# Nanobody mutations against a bacterial bleomycin resistance protein

A tryptophan stood out at this site on the bacterial bleomycin resistance protein, set in a β-strand among aromatic, aliphatic and charged residues. The binder was a 122-residue nanobody. All structures and binding outcomes here were computed, not measured.

Target sequence: MNASRMNPILPVSDLPHVVAVLTSILGRRATFVDGERWAQFDLGGGRLALAAGGAAEDGPALAVKVSRLDATVARLRADGYRVGDTGRGPHERSATVTVDGATGWSVVLYEPLEP

Starting nanobody: QVQLQESGGGLVQAGDSLRLSCTTSGSLSDFAAVGWFRQAPGEEREFGASITSSGSTNYADSVKGRFTISRDNAKNTVYLQMNSLKAEDTAVYYCAAIGRFLYDIDDEYQYWGQGTQVTVSS

The predicted pose of the binder on its target:
């Protein structure tokens, strides 16, 4: 199975407030909170991420965890879709897929680096 | 490649203190959390303590009040200060880390050190 998780990422300006509101709505605590910069909620196999500060600068995204990033990128390009250059962070590689340029959000495929 | 290196283990007497160090091969800021786990002979590995990139700490009930976790970003090192050591603290202590991914933070520890032996004699 290539894709294993979809993670909507929502930029927020006031992370503690949004975490408190979502905790009330969902009846669940965030499964991870990193200061005032990042938080995650897990429900029904889905994961919602909230990004603040510098992490929010990329705007809204749907992140998709994949196990075969290069093959996925090659397949998407062969099918005629626009995929940006592969990037590398300290723990993952990633590529952005242009799905709908008019709405201001993106799809990001990411593949964790092996530990 | 991410590498974690523990040091500071050894043989001590009950009531003594010991400080463990975990040095990362990359920047400590690349991790969402770093923690210490321990495993006594014949037992399962258990959580001891963790510290997030923002400095928030968490402790197992069995060590709370006696152990203190801290971090030094300039040295890429996380410390576990162990005070009032007891015979039941005898174990191999492992440093472990959760990567700070750009698109999620996996809540399972992905990176593990080799372990350092702590033996507390009575």
């Amino acid at each position: 199975m290539n894709a294993s998780r979809m993670n909507p990422i929502l930029p927020v300006s006031d992370l503690p407030h949004v975490v408190a509101v979502l905790t009330s709505i969902l009846g669940r605590r965030a499964t991870f909170v990193d200061g005032e910069r990042w938080a995650q909620f897990d429900l029904g196999g889905g994961r919602l991420a909230l990004a603040a500060g510098g992490a929010a600068e990329d705007g809204p995204a749907l992140a998709v965890k994949v196990s075969r990033l290069d093959a996925t990128v090659a397949r998407l390009r062969a099918d005629g879709y626009r995929v940006g250059d592969t990037g590398r962070g300290p723990h993952e590689r990633s590529a952005t897929v242009t799905v709908d340029g008019a709405t201001g959000w993106s799809v990001v495929l990411y593949e964790p680096l092996e530990p | 490649q991410v590498q974690l290196q523990e040091s500071g283990g050894g043989l001590v007497q009950a009531g003594d203190s010991l400080r463990l160090s975990c040095t990362t091969s990359g920047s400590l800021s690349d991790f969402a959390a770093v923690g210490w786990f321990r495993q006594a002979p014949g037992e399962e590995r258990e959580f001891g303590a963790s510290i997030t990139s923002s400095g928030s700490t968490n402790y197992a009930d069995s060590v709370k009040g006696r152990f203190t976790i801290s971090r030094d970003n300039a040295k890429n090192t996380v410390y576990l200060q162990m005070n009032s050591l007891k015979a039941e603290d005898t174990a191999v202590y492992y440093c472990a880390a959760i990567g700070r991914f750009l698109y999620d933070i996996d809540d399972e520890y992905q990176y593990w050190g080799q372990g350092t032996q702590v033996t507390v004699s009575s």

Numbering runs sequentially along each chain, not by an antibody scheme.

In the starting model, the nanobody's I105 lay against that tryptophan, target W38, and target F32. Also in CDR3, Y103 sat among target I9, A63, E92, S94, V108 and Y110, while D104 paired with target R5 and R47. CDR2 met target D34 and G35, and CDR1 reached target P90, H91 and F32. Each variant was built on the running best and compared with it.

## F101→T and D107→L

Applied to the starting binder, F101→T and D107→L were predicted to benefit binding. Both lay in CDR3. Threonine kept the phenylalanine's contacts with target H91 and E92 but lost P112. D107 had sat near target D42, another acid, whereas leucine rested against target T31 and F32. Trading repulsion for nonpolar contact may have helped, though neither mutation was tested alone. This became the running best.

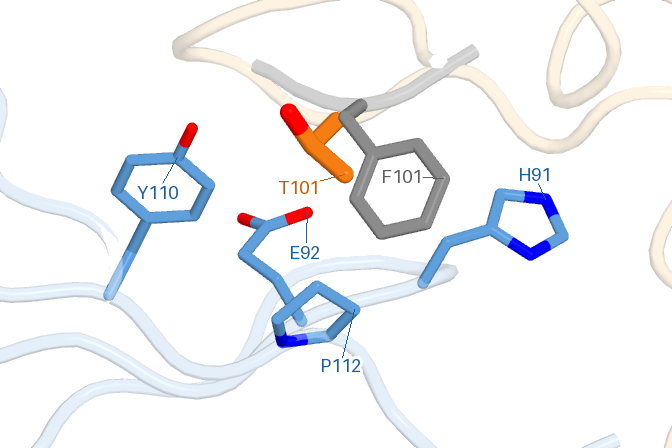
F101→T beside target H91, E92, Y110 and P112, with the old side chain gray, the new one orange and target residues blue. The close-ups each come from a single predicted structure, whose polar contacts are dashed; the discussion ignores those that don't recur across predictions.

## Y103→F

When Y103→F was introduced into the running best, predicted binding weakened. Removing the hydroxyl cost the hydrogen bond to target S94. The ring kept most of its neighbours but lost target A63, and the backbone gained a hydrogen bond to target N7. Binder T52, S54 and T101 also lost contacts, so the cost may have reflected a wider loosening in this background. The mutation was not kept.

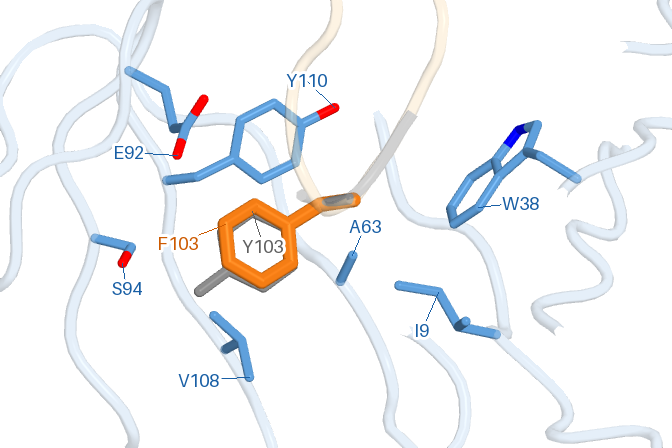
Y103→F among target I9, W38, A63, E92, S94, V108 and Y110.

## T52→Q, D104→I and D106→E

The variant with T52→Q, D104→I and D106→E behaved in the model as a severely compromised binder and was dropped. It could not be placed reliably on the target. In the running best, CDR2's T52 had touched target F32 and hydrogen-bonded to D34, while D104 and D106 both formed salt bridges with target R5 and R47, and D106 with K65 too. Isoleucine cannot pair with arginine, making D104→I a plausible but unproven cause.

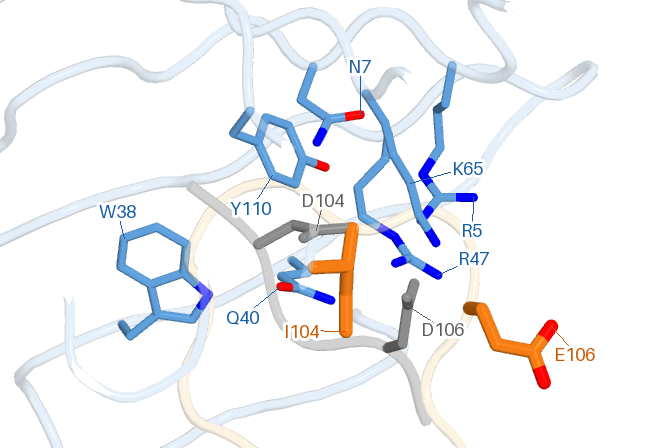
D104→I and D106→E laid onto the earlier design's pose, near target R5, N7, R47, K65 and Y110.

## T101→H, Y103→M, D104→M and Q110→L

The model said that T101→H, Y103→M, D104→M and Q110→L, all in CDR3, weakened the interface. H101 added a hydrogen bond to target E92, but M103 retained only V108 of the tyrosine's target neighbours. M104 lay against target W38 without the aspartate's salt bridges, and L110 only grazed target P115, where glutamine had rested. The pose shifted, perhaps because flexible methionines replaced both a ring and a charge. The running best stood.

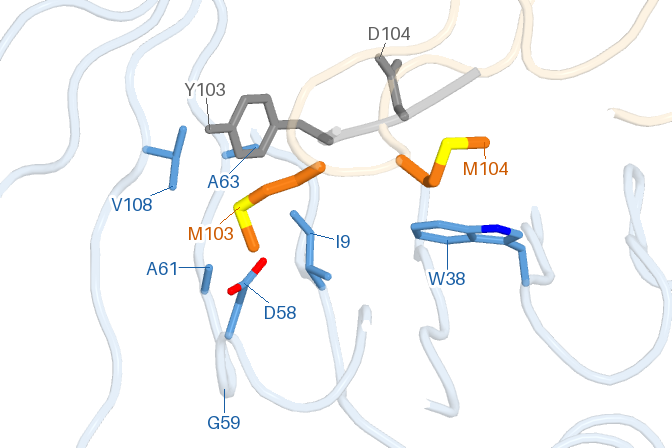
Y103→M and D104→M with target I9, W38, A63 and V108.

## Y111→R

The binder bearing Y111→R was predicted to stick to the target less well than the running best. Late in CDR3, arginine preserved the hydrogen bond to target H91 and the contact with P115, but no longer nestled against H91 as the ring had. Binder Q110 also lost target P115. Those losses may explain the result in this background, and tyrosine stayed.

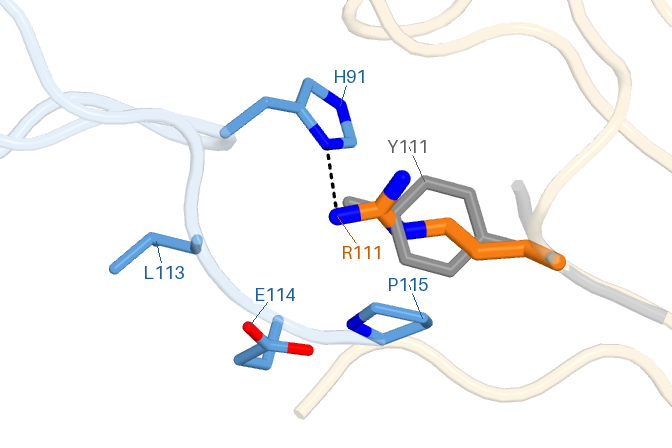
Y111→R near target H91, L113, E114 and P115.

## Y103→F and Y111→R

With Y103→F and Y111→R together, predicted affinity was far lower than for the running best, and no trustworthy pose emerged. The tyrosines had hydrogen-bonded to target S94 and H91, respectively. Each mutation had been unfavorable alone on this same design, and their costs apparently compounded. The pair was set aside.

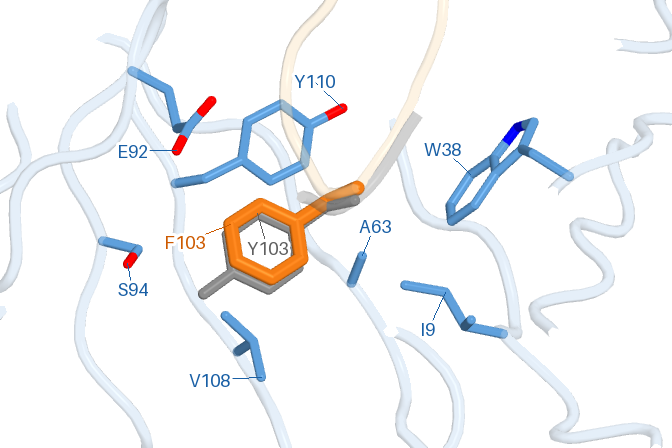
Y103→F with target I9, A63, E92, S94, V108 and Y110.

## D30→F, G99→L, D106→N and Y111→W

Applied to this binder, D30→F, G99→L, D106→N and Y111→W were predicted to be highly detrimental, leaving the pose uncertain. D30 in CDR1 and G99 and Y111 in CDR3 had all bordered target H91, so three larger side chains may have crowded it. Asparagine also removed the charge behind D106's salt bridges. None was carried forward.

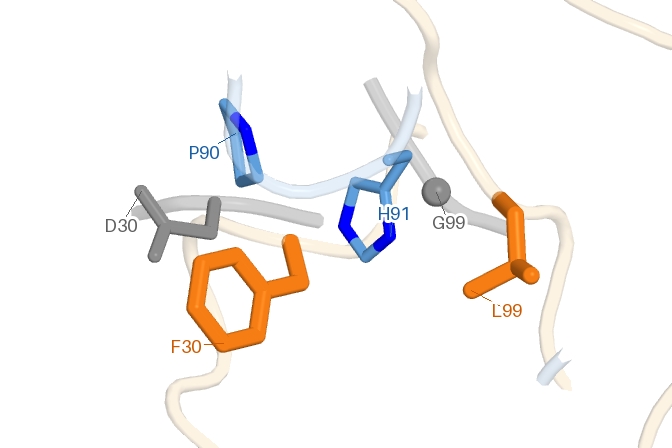
D30→F and G99→L beside target P90 and H91.

## T52→K

When T52→K was introduced, predicted binding was essentially unchanged. Lysine kept the contact with target F32 and lay along D34, exchanging threonine's hydrogen bond to D34 for one to the backbone of target V33. The new positive charge formed no salt bridge, and the trade appeared even. Threonine was retained.

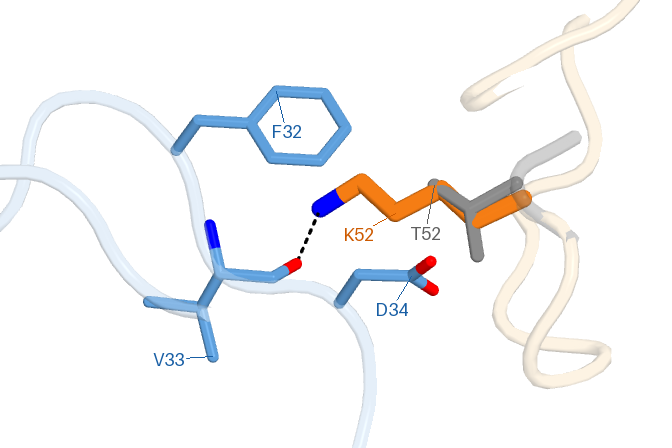
T52→K beside target F32, V33 and D34.

## T52→G, D104→H and Y111→W

Variant T52→G, D104→H and Y111→W behaved computationally as a much poorer binder, with no dependable placement. Glycine removed the side chain that had met target F32 and D34, histidine removed an acid facing target R5 and R47, and tryptophan added bulk beside target H91. Any of these could have contributed, and all were discarded.

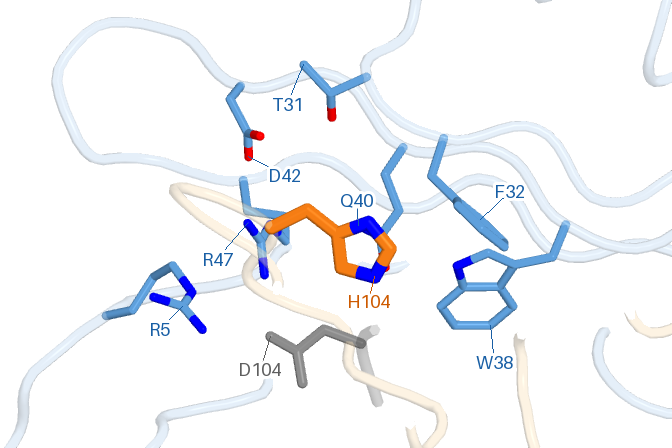
D104→H laid onto the earlier design's pose, with target R5, W38, Q40, D42 and R47.

## I98→R

The model said that I98→R strengthened the interface. Isoleucine, near the start of CDR3, had made no consistent target contact, whereas arginine reached target F32. Its length and flat, charged tip suit an aromatic face, which probably outweighed the loss of binder L107's contact with F32 and D106's salt bridge to target K65. This became the running best.

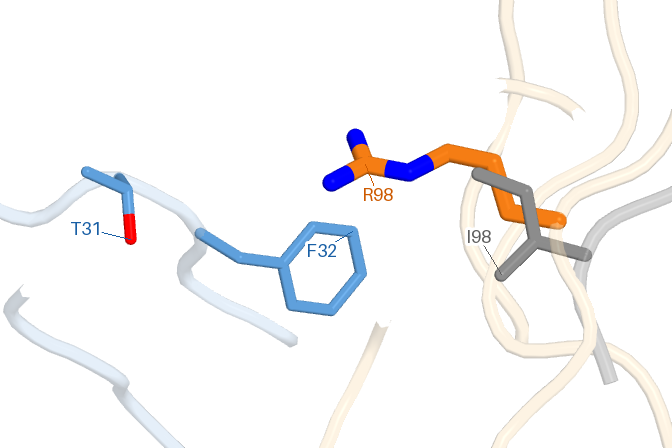
I98→R beside target T31 and F32.

## Y103→F, I105→E, L107→D and Q110→Y

The binder bearing Y103→F, I105→E, L107→D and Q110→Y was expected to stick far worse than the running best, and its pose was unresolved. Acids replaced nonpolar residues that had touched target F32 and T31, possibly restoring repulsion from target D42. The variant also removed the hydroxyl that bonded to target S94 and put a ring where glutamine had met target P115. It was dropped.

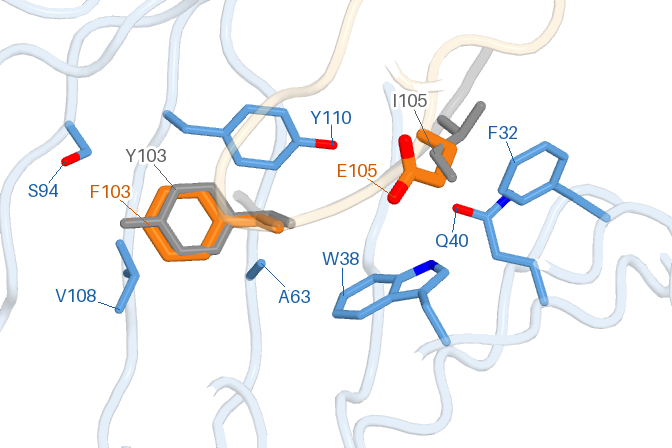
Y103→F and I105→E with target F32, W38, Q40, S94 and Y110.

## G99→L, Y103→K and Y111→G

For G99→L, Y103→K and Y111→G, computed affinity was far below that of the running best, with no reliable complex. Lysine brought a charge to a position largely surrounded by nonpolar target residues, including I9 and V108. Glycine erased the side chain that had met target H91 and P115, while leucine added bulk near H91. The causes could not be separated, and nothing was kept.

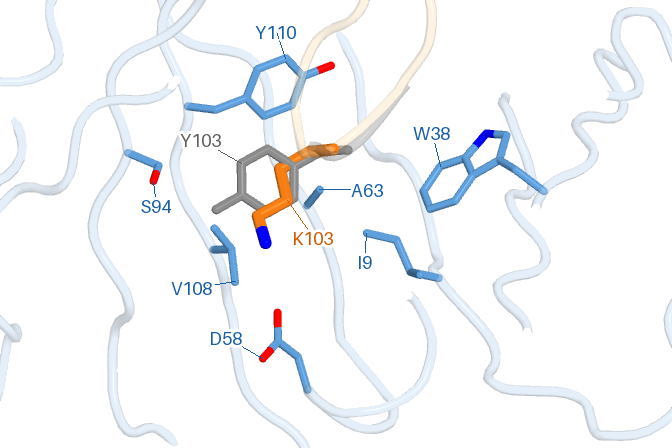
Y103→K among target I9, W38, A63, S94, V108 and Y110.

## L102→P, Y103→W and I105→W

Applied together, L102→P, Y103→W and I105→W were predicted to harm binding greatly. Proline, which has no amide hydrogen, lost leucine's backbone hydrogen bond to target E92. W103 kept the tyrosine's neighbours but not its bond to target S94. W105 spread from target F32 onto D34, R37 and W38, and binder R100 lost its salt bridge to D34. The added bulk may have disturbed the loop's fit. The running best stood.

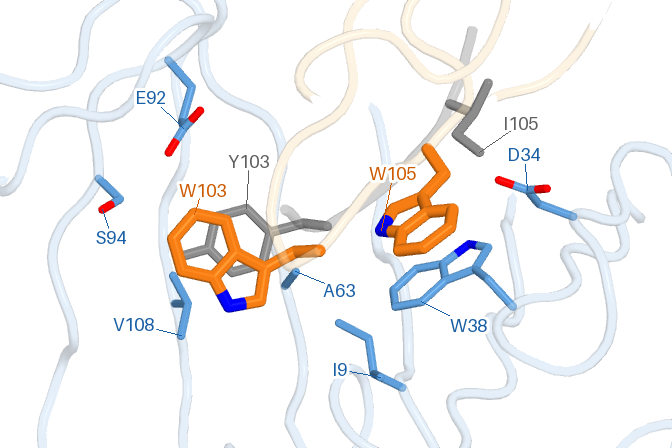
Y103→W and I105→W with target I9, D34, W38, E92, S94 and V108.

## R100→M and Y111→S

When R100→M and Y111→S were introduced, modelled binding weakened. In CDR3, R100 had formed a salt bridge with target D34, though close to the like-charged R37; methionine merely brushed target H91. Serine lost the tyrosine's hold on H91 and scarcely reached target P115. Binder I105 gained target W38 but lost its backbone bond to R47. The thinner contact probably hurt, and both mutations were dropped.

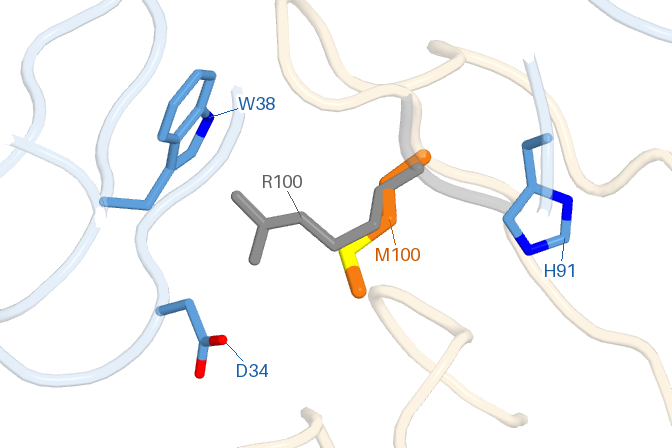
R100→M near target D34, W38 and H91.

## T52→L and R100→H

Variant T52→L and R100→H behaved as a badly compromised binder in the prediction. Leucine touched target F32 and D34 but could not make threonine's hydrogen bond. Histidine leaned on target W38 instead of pairing with D34, and binder S54 lost its bond to the target G35 backbone. Losing these polar links together may have mattered, though the contacts did not fully explain so large a drop. Neither mutation was kept.

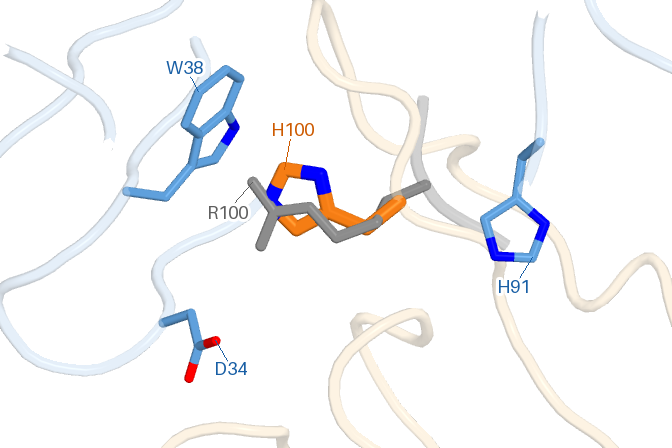
R100→H near target D34, W38 and H91.

## D30→T, S53→L and S54→N

The model said that D30→T, S53→L and S54→N weakened the interface. T30 preserved the contacts with target P90 and H91. In CDR2, L53 lost serine's hydrogen bonds to target D34 and R37, while N54 held D34 but lost the G35 backbone. Binder R100's salt bridge also disappeared. The combined erosion around target D34 was a likely cause, and the variant was discarded.

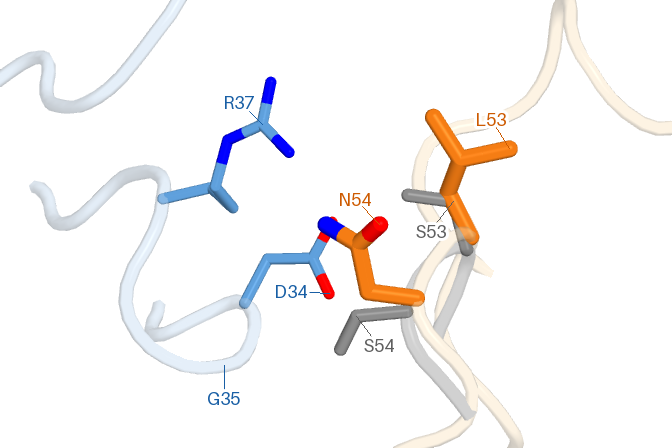
S53→L and S54→N beside target D34, G35 and R37.

## R100→K, L102→S and I105→V

The binder bearing R100→K, L102→S and I105→V was predicted to stick better than the running best. Lysine gave up the salt bridge to target D34 and settled against H91, so that bridge was evidently dispensable. Serine kept the backbone bond to target E92 and added one through its hydroxyl, a plausible gain. Valine retained target F32 and Q40 but lost the backbone bond to R47. Binder T101 gained target P112, while CDR1 lost some contact. All three were carried forward, with the credit shared.

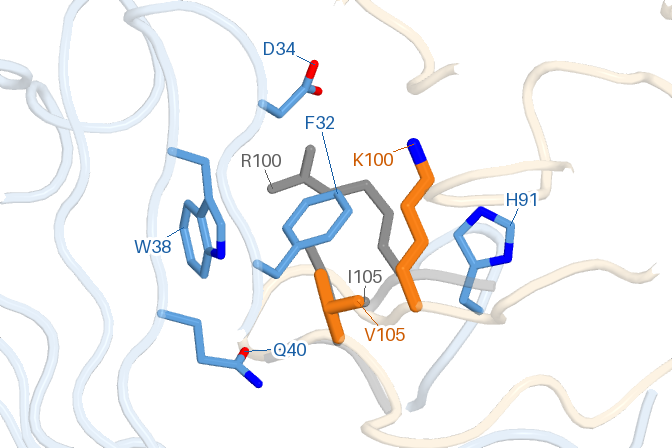
R100→K and I105→V with target F32, D34, W38, Q40 and H91.

## S53→M, S56→T, Y103→F and Y111→R

With S53→M, S56→T, Y103→F and Y111→R, predicted affinity was higher than for the running best. M53 lost serine's hydrogen bond to target D34, and T56, also in CDR2, kept the bond to the G35 backbone. F103 lost the bond to target S94 but retained every neighbour, including A63. Y111 had by now lost target H91, and arginine preserved its remaining contact with P115. The altered background may explain why two previously harmful mutations were tolerated, but the contacts did not explain the gain. This became the running best.

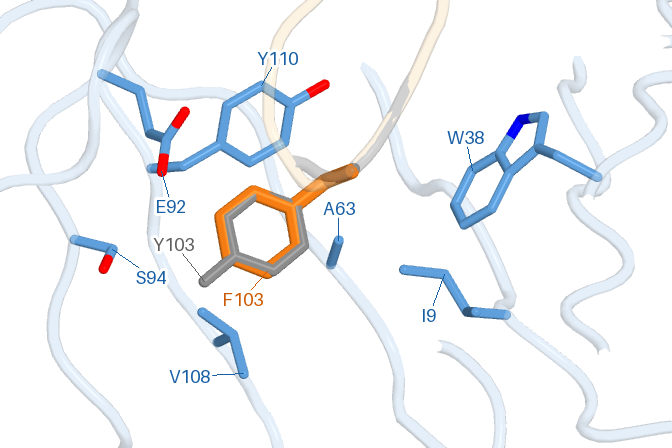
Y103→F among target I9, A63, E92, S94, V108 and Y110.

## T56→L and D104→N

Applied to this binder, T56→L and D104→N were predicted to be strongly detrimental, and no credible pose remained. Leucine removed the hydroxyl at a position bonded to the target G35 backbone. Asparagine kept aspartate's shape but lacked the charge for salt bridges to target R5 and R47. That loss was a likely contributor, although it was not isolated. Both were dropped.

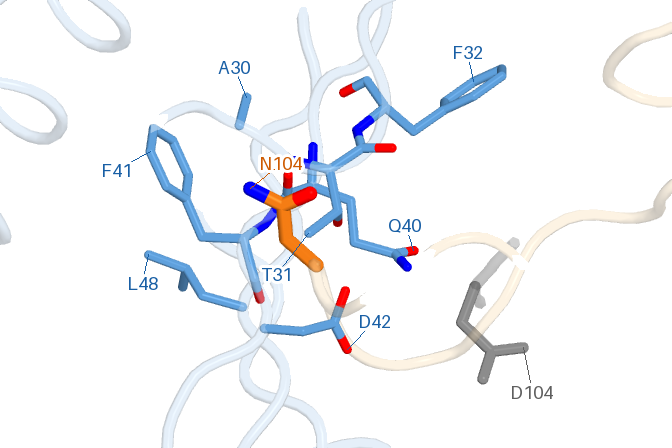
D104→N laid onto the earlier design's pose, with target T31, F32, Q40 and D42.

## The best design

The overall best carried S53→M, S56→T, I98→R, R100→K, F101→T, L102→S, Y103→F, I105→V, D107→L and Y111→R. It was predicted to bind far better than the start, with a confidently modelled interface.

Final nanobody: QVQLQESGGGLVQAGDSLRLSCTTSGSLSDFAAVGWFRQAPGEEREFGASITMSGTTNYADSVKGRFTISRDNAKNTVYLQMNSLKAEDTAVYYCAARGKTSFDVDLEYQRWGQGTQVTVSS

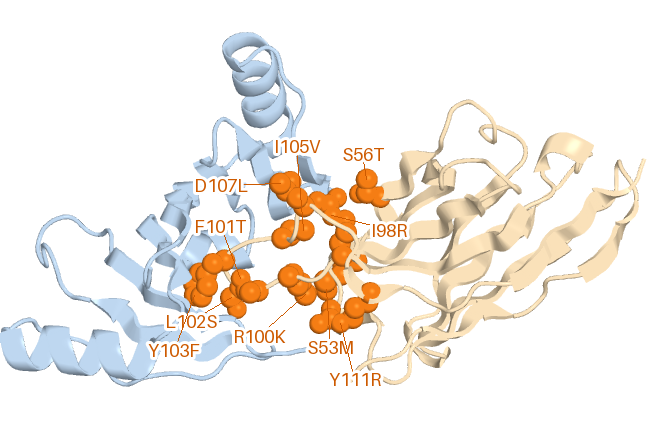
The whole final complex, with the target pale blue, the binder pale orange and side chains that differ from the start as orange spheres.

## What the target wanted

The predictions favored an interface carried mainly by CDR3. Binder position 104 suited aspartate, paired with target R5 and R47 and hydrogen-bonded to N7 and Y110; every variant replacing it fared worse, though each carried other mutations. Position 103 suited a six-membered aromatic ring among target I9, A63, V108 and Y110. Whether phenylalanine could replace tyrosine there depended on the background, as did arginine at 111, beside target P115.

Around target T31 and F32, the models favored arginine at binder position 98, the only gain traced to a single mutation, and aliphatic residues at 105 and 107. Threonine at 101 and serine at 102 suited target E92, with lysine at 100 against H91. In CDR2, hydrogen-bonding side chains at 52, 54 and 56 suited target D34 and G35.

The predictions argued against removing the charge at binder position 104. More tentatively, since these came in combinations, they disfavored acids at 105 and 107, proline at 102, methionine, lysine or tryptophan at 103, tryptophan at 105, and large hydrophobic additions around target H91.